Nanobody design against an excisionase-family DNA-binding domain

A lone arginine, set on a strand beside a helical surface of mixed polar and hydrophobic residues, distinguishes this site on an excisionase-family DNA binding domain-containing protein from Pseudomonas indica. All structures and binding effects here are computed estimates, untested by experiment.

Target: MKLEELSPAQFVEYPRYISVTRFAELIGLGEQQEIVATWIESGKLPVRRFGKQILVDLEELERRIQQP

Starting nanobody: QVQLVESGGGLVQAGGSLRLSCAASGNVRHIIAMGWYRQTPGSQRELVATIKSGGDDDAGNTNYVDSVKGRFTISGDNAKNTVYLQMSSLKPEDTAVYYCNLERLAEDYNTLEDYWGQGTQVTVSS

Co-folded model of the target and the binder:
């Protein structure tokens, strides 16, 4: 699965920030979270730090998906 | 279990240049960011520059403290897990111990781990 295959409809009822694990589960990669980690490492998946915790920024992600 | 090895520090005259290097070894998977911090005696360690391990041309990949903008450039070599700090137009106020920092995702993918080098002295004489 590539990041560009995601649809904004998947995130409609979620808060702006969710855990990497929750994000992975949401998109069907709960048992393949290392794929999501590579998106974070490459900078393609927007995240924000809160102390030592890293969270996926769904608002920024939706914005990026909607830009061709 | 990441080791960071800094090099390139030393004594330089004001207006001069130095290039710091930091090579990471060990468990270097899932690096989020690397960077340079500096510290003088009696002060807290201060951010100098960071670089995210992100994509090629993202304008948000680097960040600098205002006092070094236009003079210092951080860059990375992903194939070598190495970060560089090119320091130009050095001032006596830049005198400090410079520390390399590496942040990576923990094995749970939800938390960050920080690693620090031992530091390298930069002394800028007037």
């Amino acid at each position: 699965m590539k990041l560009e295959e995601l649809s904004p409809a998947q995130f409609v009822e979620y808060p702006r920030y969710i855990s990497v694990t929750r994000f992975a589960e949401l998109i069907g990669l709960g048992e393949q979270q290392e794929i999501v980690a590579t998106w974070i490492e490459s900078g393609k998946l927007p995240v924000r730090r809160f102390g030592k915790q890293i969270l996926v920024d769904l608002e920024e992600l939706e914005r990026r998906i909607q830009q061709p | 279990q990441v080791q960071l090895v800094e090099s390139g520090g030393g004594l330089v005259q004001a207006g001069g240049s130095l290039r710091l290097s930091c090579a990471a070894s060990g468990n270097v998977r899932h690096i989020i960011a690397m960077g340079w911090y500096r510290q003088t005696p009696g002060s807290q360690r201060e951010l100098v520059a960071t670089i995210k391990s992100g994509g090629d041309d993202d304008a948000g990949n680097t960040n600098y403290v205002d006092s070094v903008k236009g003079r210092f450039t951080i860059s990375g070599d992903n194939a070598k897990n190495t970060v560089y700090l090119q320091m130009s137009s050095l001032k006596p106020e830049d005198t400090a111990v410079y520390y390399c920092n590496l942040e990576r995702l923990a094995e749970d993918y939800n938390t960050l781990e920080d690693y620090w080098g031992q530091g390298t002295q930069v002394t800028v004489s007037s």

Numbering runs sequentially along each chain, without an antibody scheme. Every mutation is in the binder, and each trial is compared with the baseline, the best design so far.

1. Problem: What does p.His30Phe + p.Leu112Val do to the starting design? Solution: It ranks better and becomes the baseline. In CDR1, His30 hydrogen-bonds to target Glu41. Phe30 bonds to that residue through its backbone and packs against target Glu34, Ala37, Thr38 and Glu41. In CDR3, Val112 keeps leucine's contacts with target Arg49, Lys52 and Ile54. The ring's coverage of the helix plausibly helps, though neither mutation is tested alone.

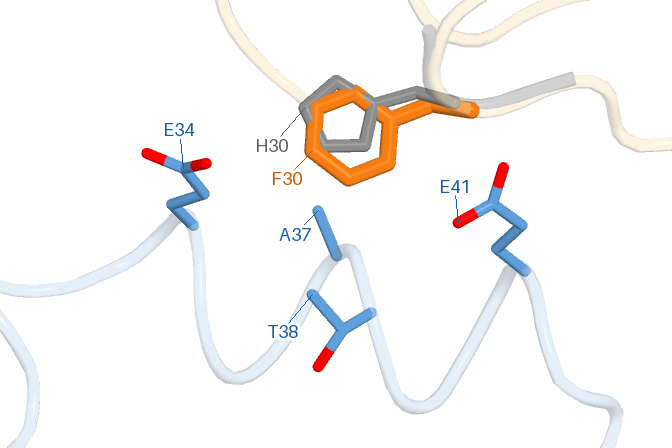
p.His30Phe, with the old side chain gray, the new one orange, and target Glu34, Ala37, Thr38 and Glu41 blue. Throughout, dashed lines are the polar contacts of just the one model drawn; the description keeps to bonds found in a majority of the models.

2. Problem: How does p.Thr111Trp fare in CDR3? Solution: It ranks about the same, and the baseline stands. Threonine only grazes target Lys52, Gln53 and Ile54, whereas tryptophan lies against Lys52 and Gln53. Binder Asp114 loses its salt bridge to target Arg49, perhaps offsetting the added packing.

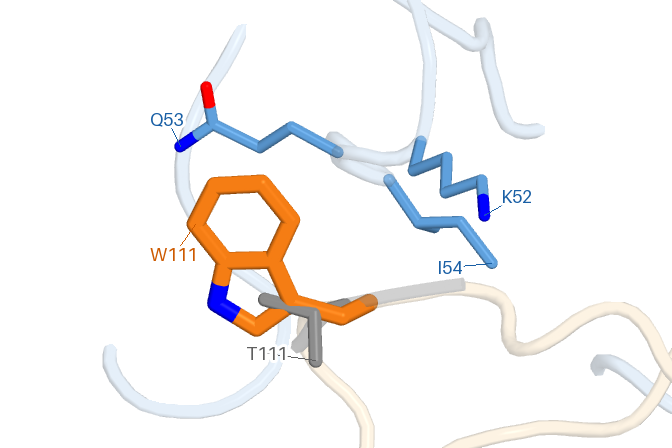
p.Thr111Trp beside target Lys52, Gln53 and Ile54.

3. Problem: What follows from p.Val112Asp? Solution: Predicted affinity is lower, so valine stays. Aspartate keeps valine's contacts and adds a salt bridge to target Arg49, while binder Leu105 loses target Ile40. Stripping water from a carboxylate beside hydrophobic target Ile54 may cost more than the bridge repays.

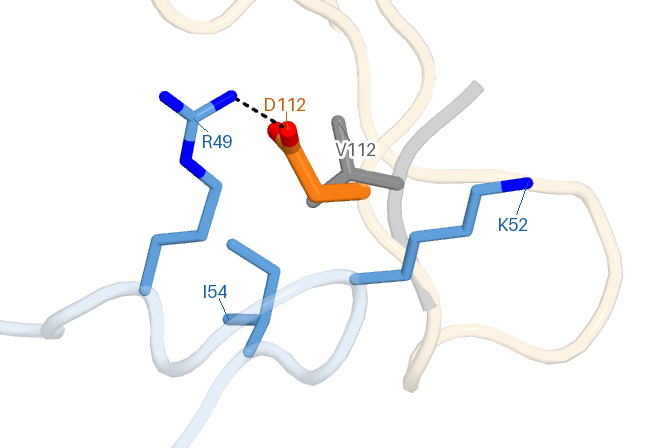
p.Val112Asp beside target Arg49, Lys52 and Ile54.

4. Problem: Where does p.Asp108Pro + p.Asn110Val rank? Solution: It scores far below the baseline and is dropped. Both CDR3 positions face target Thr21, but position 108 hardly reaches it with either residue. Asn110 hydrogen-bonds to Thr21 and to the backbone of target Val20 and Thr21; valine keeps only the main-chain bond to target Ile54. Losing the amide is a likely cause, although proline could also strain the loop.

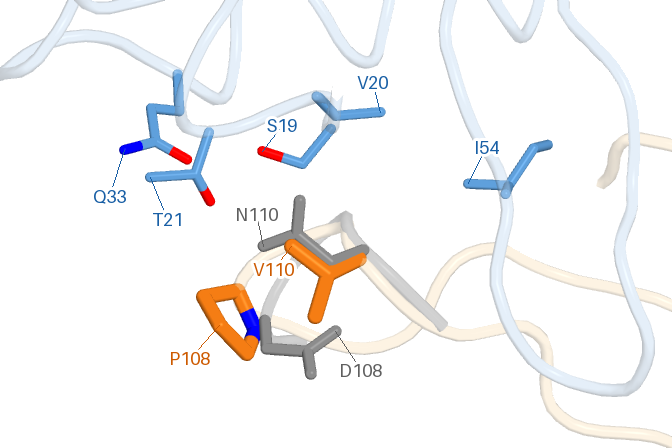
p.Asp108Pro + p.Asn110Val near target Val20, Thr21, Gln33 and Ile54.

5. Problem: What is the effect of p.Leu105Val in CDR3? Solution: It is predicted to be helpful and joins the baseline. Valine still rests on target Ile40 and Ile54 but gives up Ala37, and binder Ile31 gains a backbone hydrogen bond to target Glu41. Phe30 stops packing on Glu41, and salt bridges from binder Arg29 to target Glu34 and binder Asp114 to target Arg49 disappear. The shorter side chain may let CDR1 settle differently.

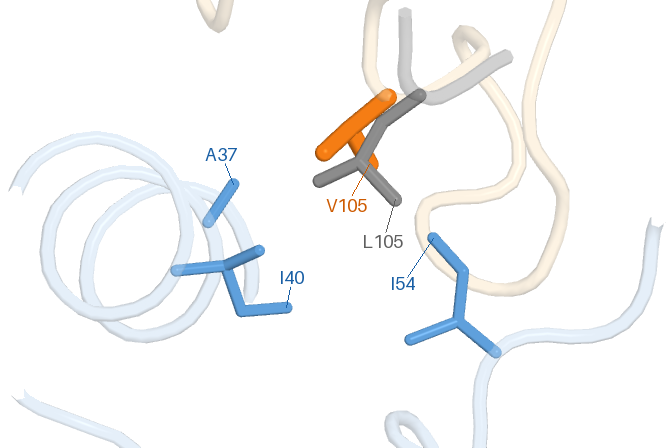
p.Leu105Val beside target Ala37, Ile40 and Ile54.

6. Problem: How does p.Arg29Asn + p.Asn110Ile compare? Solution: It is much less likely to bind, by the model, and is discarded. No reliable pose emerges, so the new contacts are unknown. Arg29 in CDR1 only brushes target Glu41, while Asn110 makes a network of hydrogen bonds. Isoleucine, like valine, cannot supply the side-chain bonds, making it the stronger suspect.

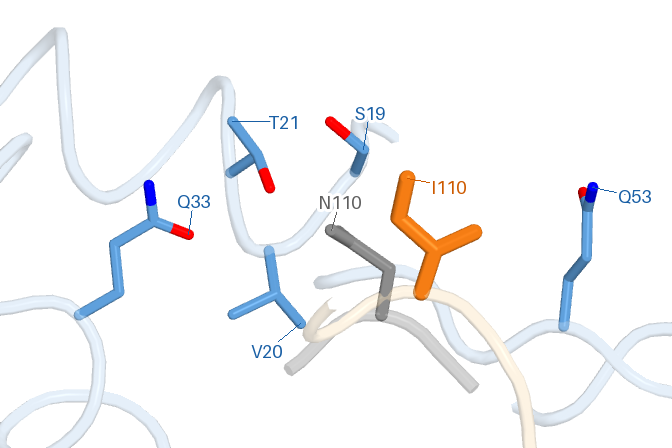
p.Asn110Ile near target Ser19, Val20, Thr21 and Gln53.

7. Problem: What does p.Arg104Lys do? Solution: It is predicted to be harmless but no improvement, so the baseline is unchanged. This CDR3 position stays positively charged, and neither side chain contacts the target consistently.

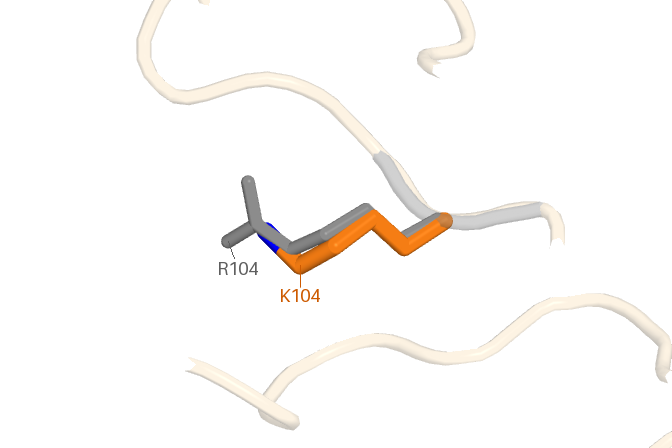
p.Arg104Lys, with no target residue near enough to draw.

8. Problem: How does p.Ser53Tyr + p.Tyr109Ile perform? Solution: It ranks worse and is set aside. In CDR2, serine's hydrogen bond to the backbone of target Glu41 gives way to a glancing touch, and binder Ile31 also loses its bond to Glu41. In CDR3, Tyr109 covers target Gln33, Glu34 and Ala37, whereas isoleucine meets Val20 and Gln33. Either change could be responsible, despite a restored salt bridge from binder Arg29 to target Glu34.

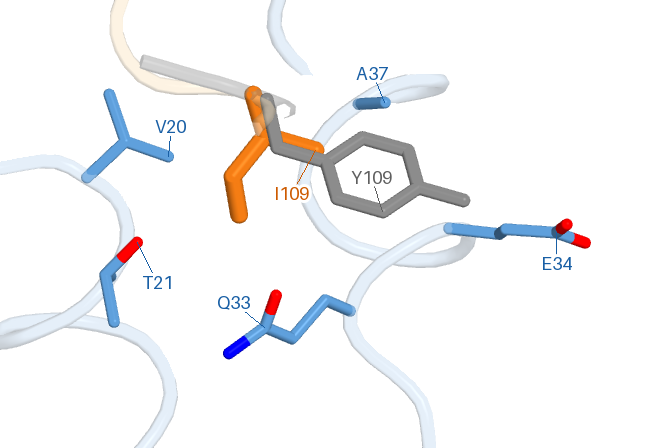
p.Tyr109Ile near target Val20, Gln33, Glu34 and Ala37.

9. Problem: What comes of p.Phe30Tyr + p.Val105Leu? Solution: The pair scores below the baseline, and neither is kept. Tyr30 trades packing on target Glu34 for Glu41. Leu105 regains target Ala37 and the Asp114 salt bridge returns, but binder Ile31 loses its bond to target Glu41. Undoing trial 5 could explain the decline, leaving tyrosine's share uncertain.

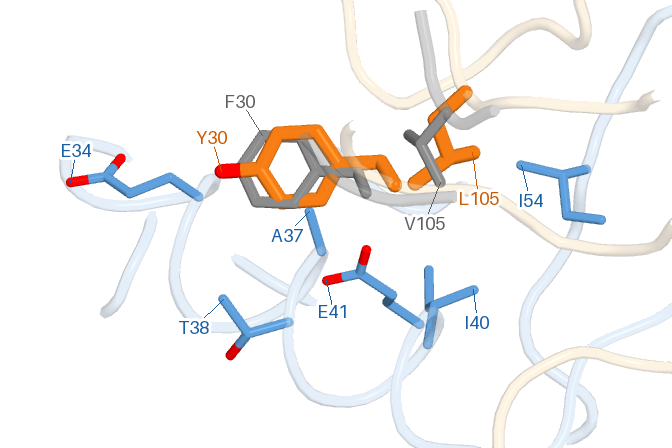
p.Phe30Tyr + p.Val105Leu near target Glu34, Ala37, Ile40, Glu41 and Ile54.

10. Problem: What happens with p.Phe30Met + p.Gly54Arg? Solution: Predicted affinity is far lower, and the baseline holds. Met30 leans on target Ala37 and Glu41, abandoning Glu34 and Thr38. Arg54 in CDR2, like glycine, merely skims target Glu41 and Ser42. Binder Ile31 loses its Glu41 bond, and binder Val105 leaves target Ile40. Removing the ring or crowding the glycine position may unsettle the fit.

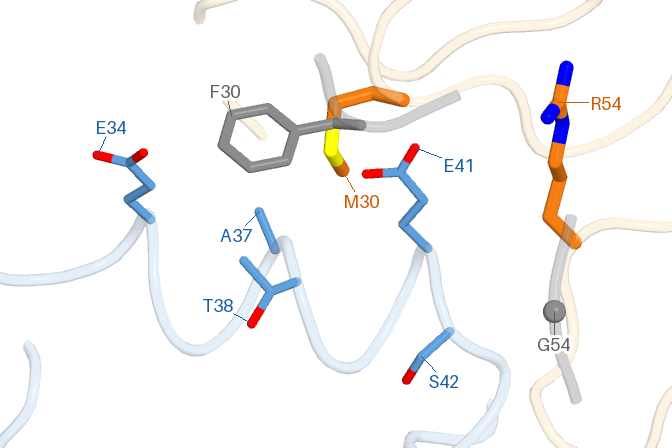
p.Phe30Met + p.Gly54Arg near target Glu34, Ala37, Thr38, Glu41 and Ser42.

11. Problem: Where does p.Ile31Leu + p.Ser53Tyr + p.Thr111Pro stand? Solution: It ranks far worse and is not adopted. The model finds no dependable pose. In the baseline, Ile31 and Ser53 both hydrogen-bond to target Glu41, and Thr111 sits between residues that bond to the target's backbone. Proline might distort that stretch, but blame cannot be assigned.

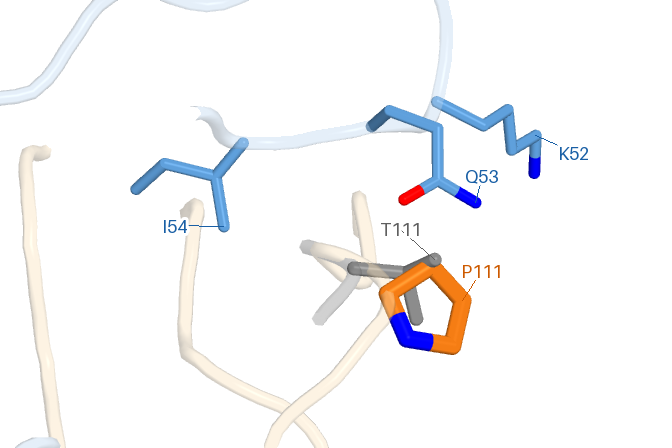
p.Thr111Pro beside target Lys52, Gln53 and Ile54.

12. Problem: What does p.Tyr109Ser + p.Thr111Ser yield? Solution: The pair is predicted to be very harmful and is dropped. Ser109 packs only on target Val20, vacating Gln33, Glu34 and Ala37, though binder Asp108 gains a backbone bond to Gln33. Ser111 touches as lightly as threonine does, so the missing ring is the likelier cause.

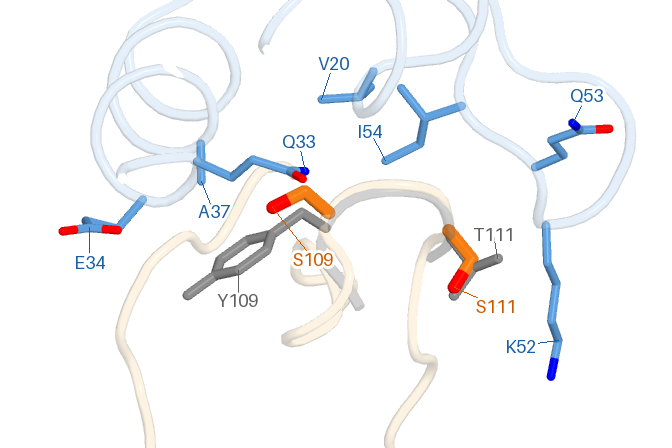
p.Tyr109Ser + p.Thr111Ser near target Val20, Gln33, Glu34, Ala37 and Gln53.

13. Problem: How does p.Phe30Met + p.Tyr109Ser + p.Thr111Ser rank? Solution: It scores far below the baseline, which remains. The serines behave as in trial 12, while Met30 lies on target Ile40 and Glu41 without phenylalanine's backbone bond. Binder Ile31 and Val105 lose these same target residues. Neither ring now covers target Glu34 and Ala37, which probably contributes.

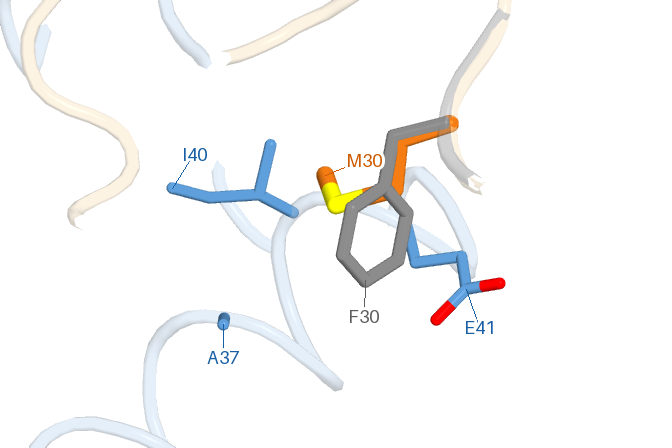
p.Phe30Met near target Ala37, Ile40 and Glu41, with the old binder laid onto the new pose.

14. Problem: What is the result of p.Phe30Tyr + p.Tyr109Lys? Solution: By the model, it is far less likely to bind, so both are discarded. Tyr30 loses target Glu34, yet Lys109 touches the same target residues as tyrosine. The contacts do not explain so large a drop; a flexible, charged chain may simply replace a flat ring poorly.

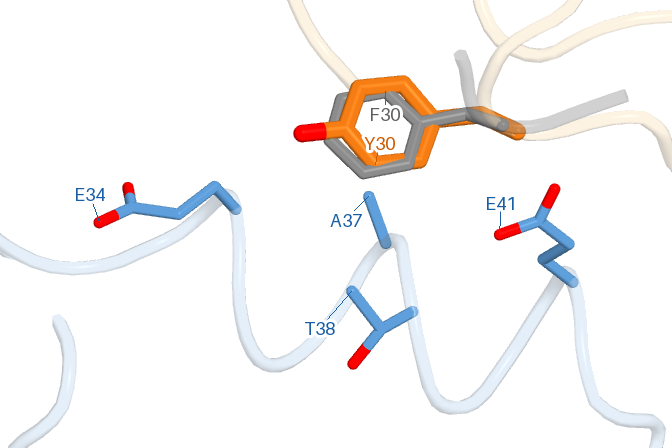
p.Phe30Tyr beside target Glu34, Ala37, Thr38 and Glu41.

15. Problem: What does p.Val28Thr + p.Ile32Asn + p.Arg104Lys do? Solution: Predicted affinity is higher, and all three enter the baseline. In CDR1, Thr28 comes just within reach of target Glu41, and Asn32 packs against target Ile40 and Ile54, which isoleucine only grazes. Binder Lys52 gains a hydrogen bond to the backbone of target Ile40. Binder Glu103 and Val112 add packing on target Arg49 and Lys52 respectively, while Val105 leaves target Ile54. Lys104 makes no steady contact and is neutral alone, suggesting that the CDR1 changes improve the fit.

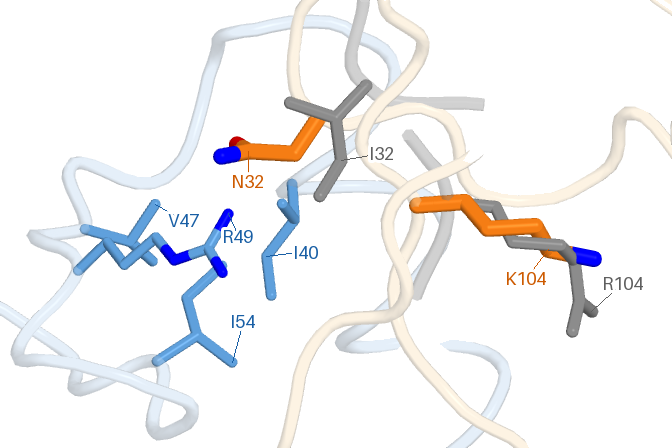
p.Ile32Asn + p.Arg104Lys, with target Ile40, Val47, Arg49 and Ile54.

16. Problem: How does p.Tyr109Asp + p.Asn110Asp + p.Thr111Ser fare? Solution: It ranks far worse, leaving the baseline in place. No trustworthy pose is found. Asp109 replaces the ring with a negative charge where target Glu34 would lie nearby, and Asp110 lacks asparagine's side-chain hydrogen-bond donor. Either could disrupt CDR3 docking.

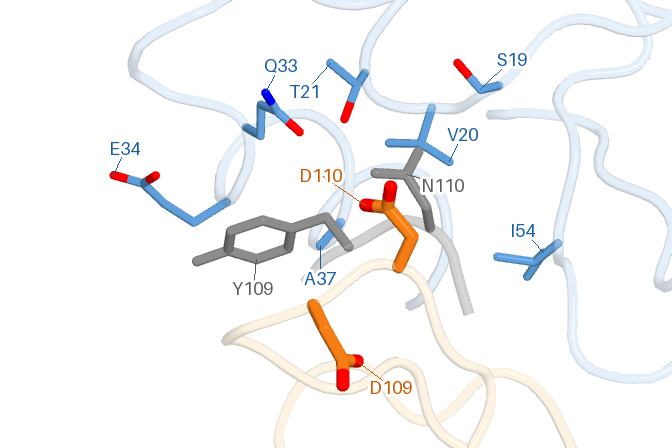
p.Tyr109Asp + p.Asn110Asp near target Val20, Thr21, Gln33 and Glu34, with the variant laid onto the earlier design's pose.

The best design comes from trial 15 and carries p.Val28Thr + p.His30Phe + p.Ile32Asn + p.Arg104Lys + p.Leu105Val + p.Leu112Val. It ranks far better than the start, with a confidently predicted interface.

Final nanobody: QVQLVESGGGLVQAGGSLRLSCAASGNTRFINAMGWYRQTPGSQRELVATIKSGGDDDAGNTNYVDSVKGRFTISGDNAKNTVYLQMSSLKPEDTAVYYCNLEKVAEDYNTVEDYWGQGTQVTVSS

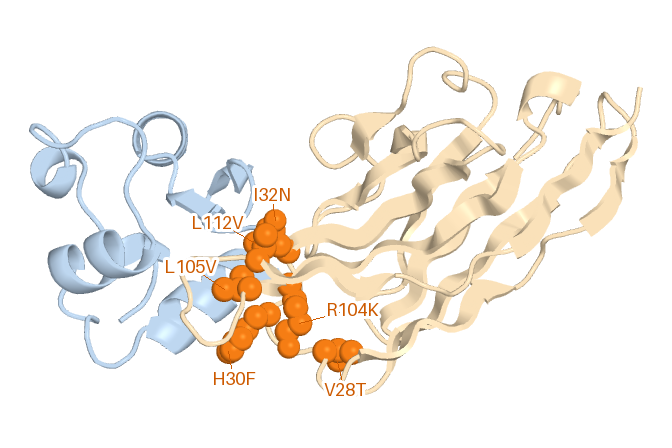
The final complex, with the target pale blue, the binder pale orange, and side chains that differ from the start as orange spheres.

The predictions favor aromatic cover for the target helix from Gln33 to Thr38, supplied by binder Phe30 and Tyr109. They also favor binder Asn110, whose amide bonds to target Val20 and Thr21 while its backbone pairs with Ile54. Every replacement at these three positions ranks worse, though always alongside other mutations.

Around target Ile40 and Ile54, compact, uncharged side chains are favored: binder Asn32, Val105 and Val112, with only Val105 shown to help on its own. Target Ile40 and Glu41 take hydrogen bonds involving backbone atoms from binder residues 30, 31 and 52 to 54, and target Arg49 pairs with binder Glu103 and Asp114.

The predictions argue against aspartate at binder position 112 and, less directly, against removing either ring, losing the Asn110 amide, or putting bulky residues at 53 and 54. Extra bulk at 111 brings no predicted gain.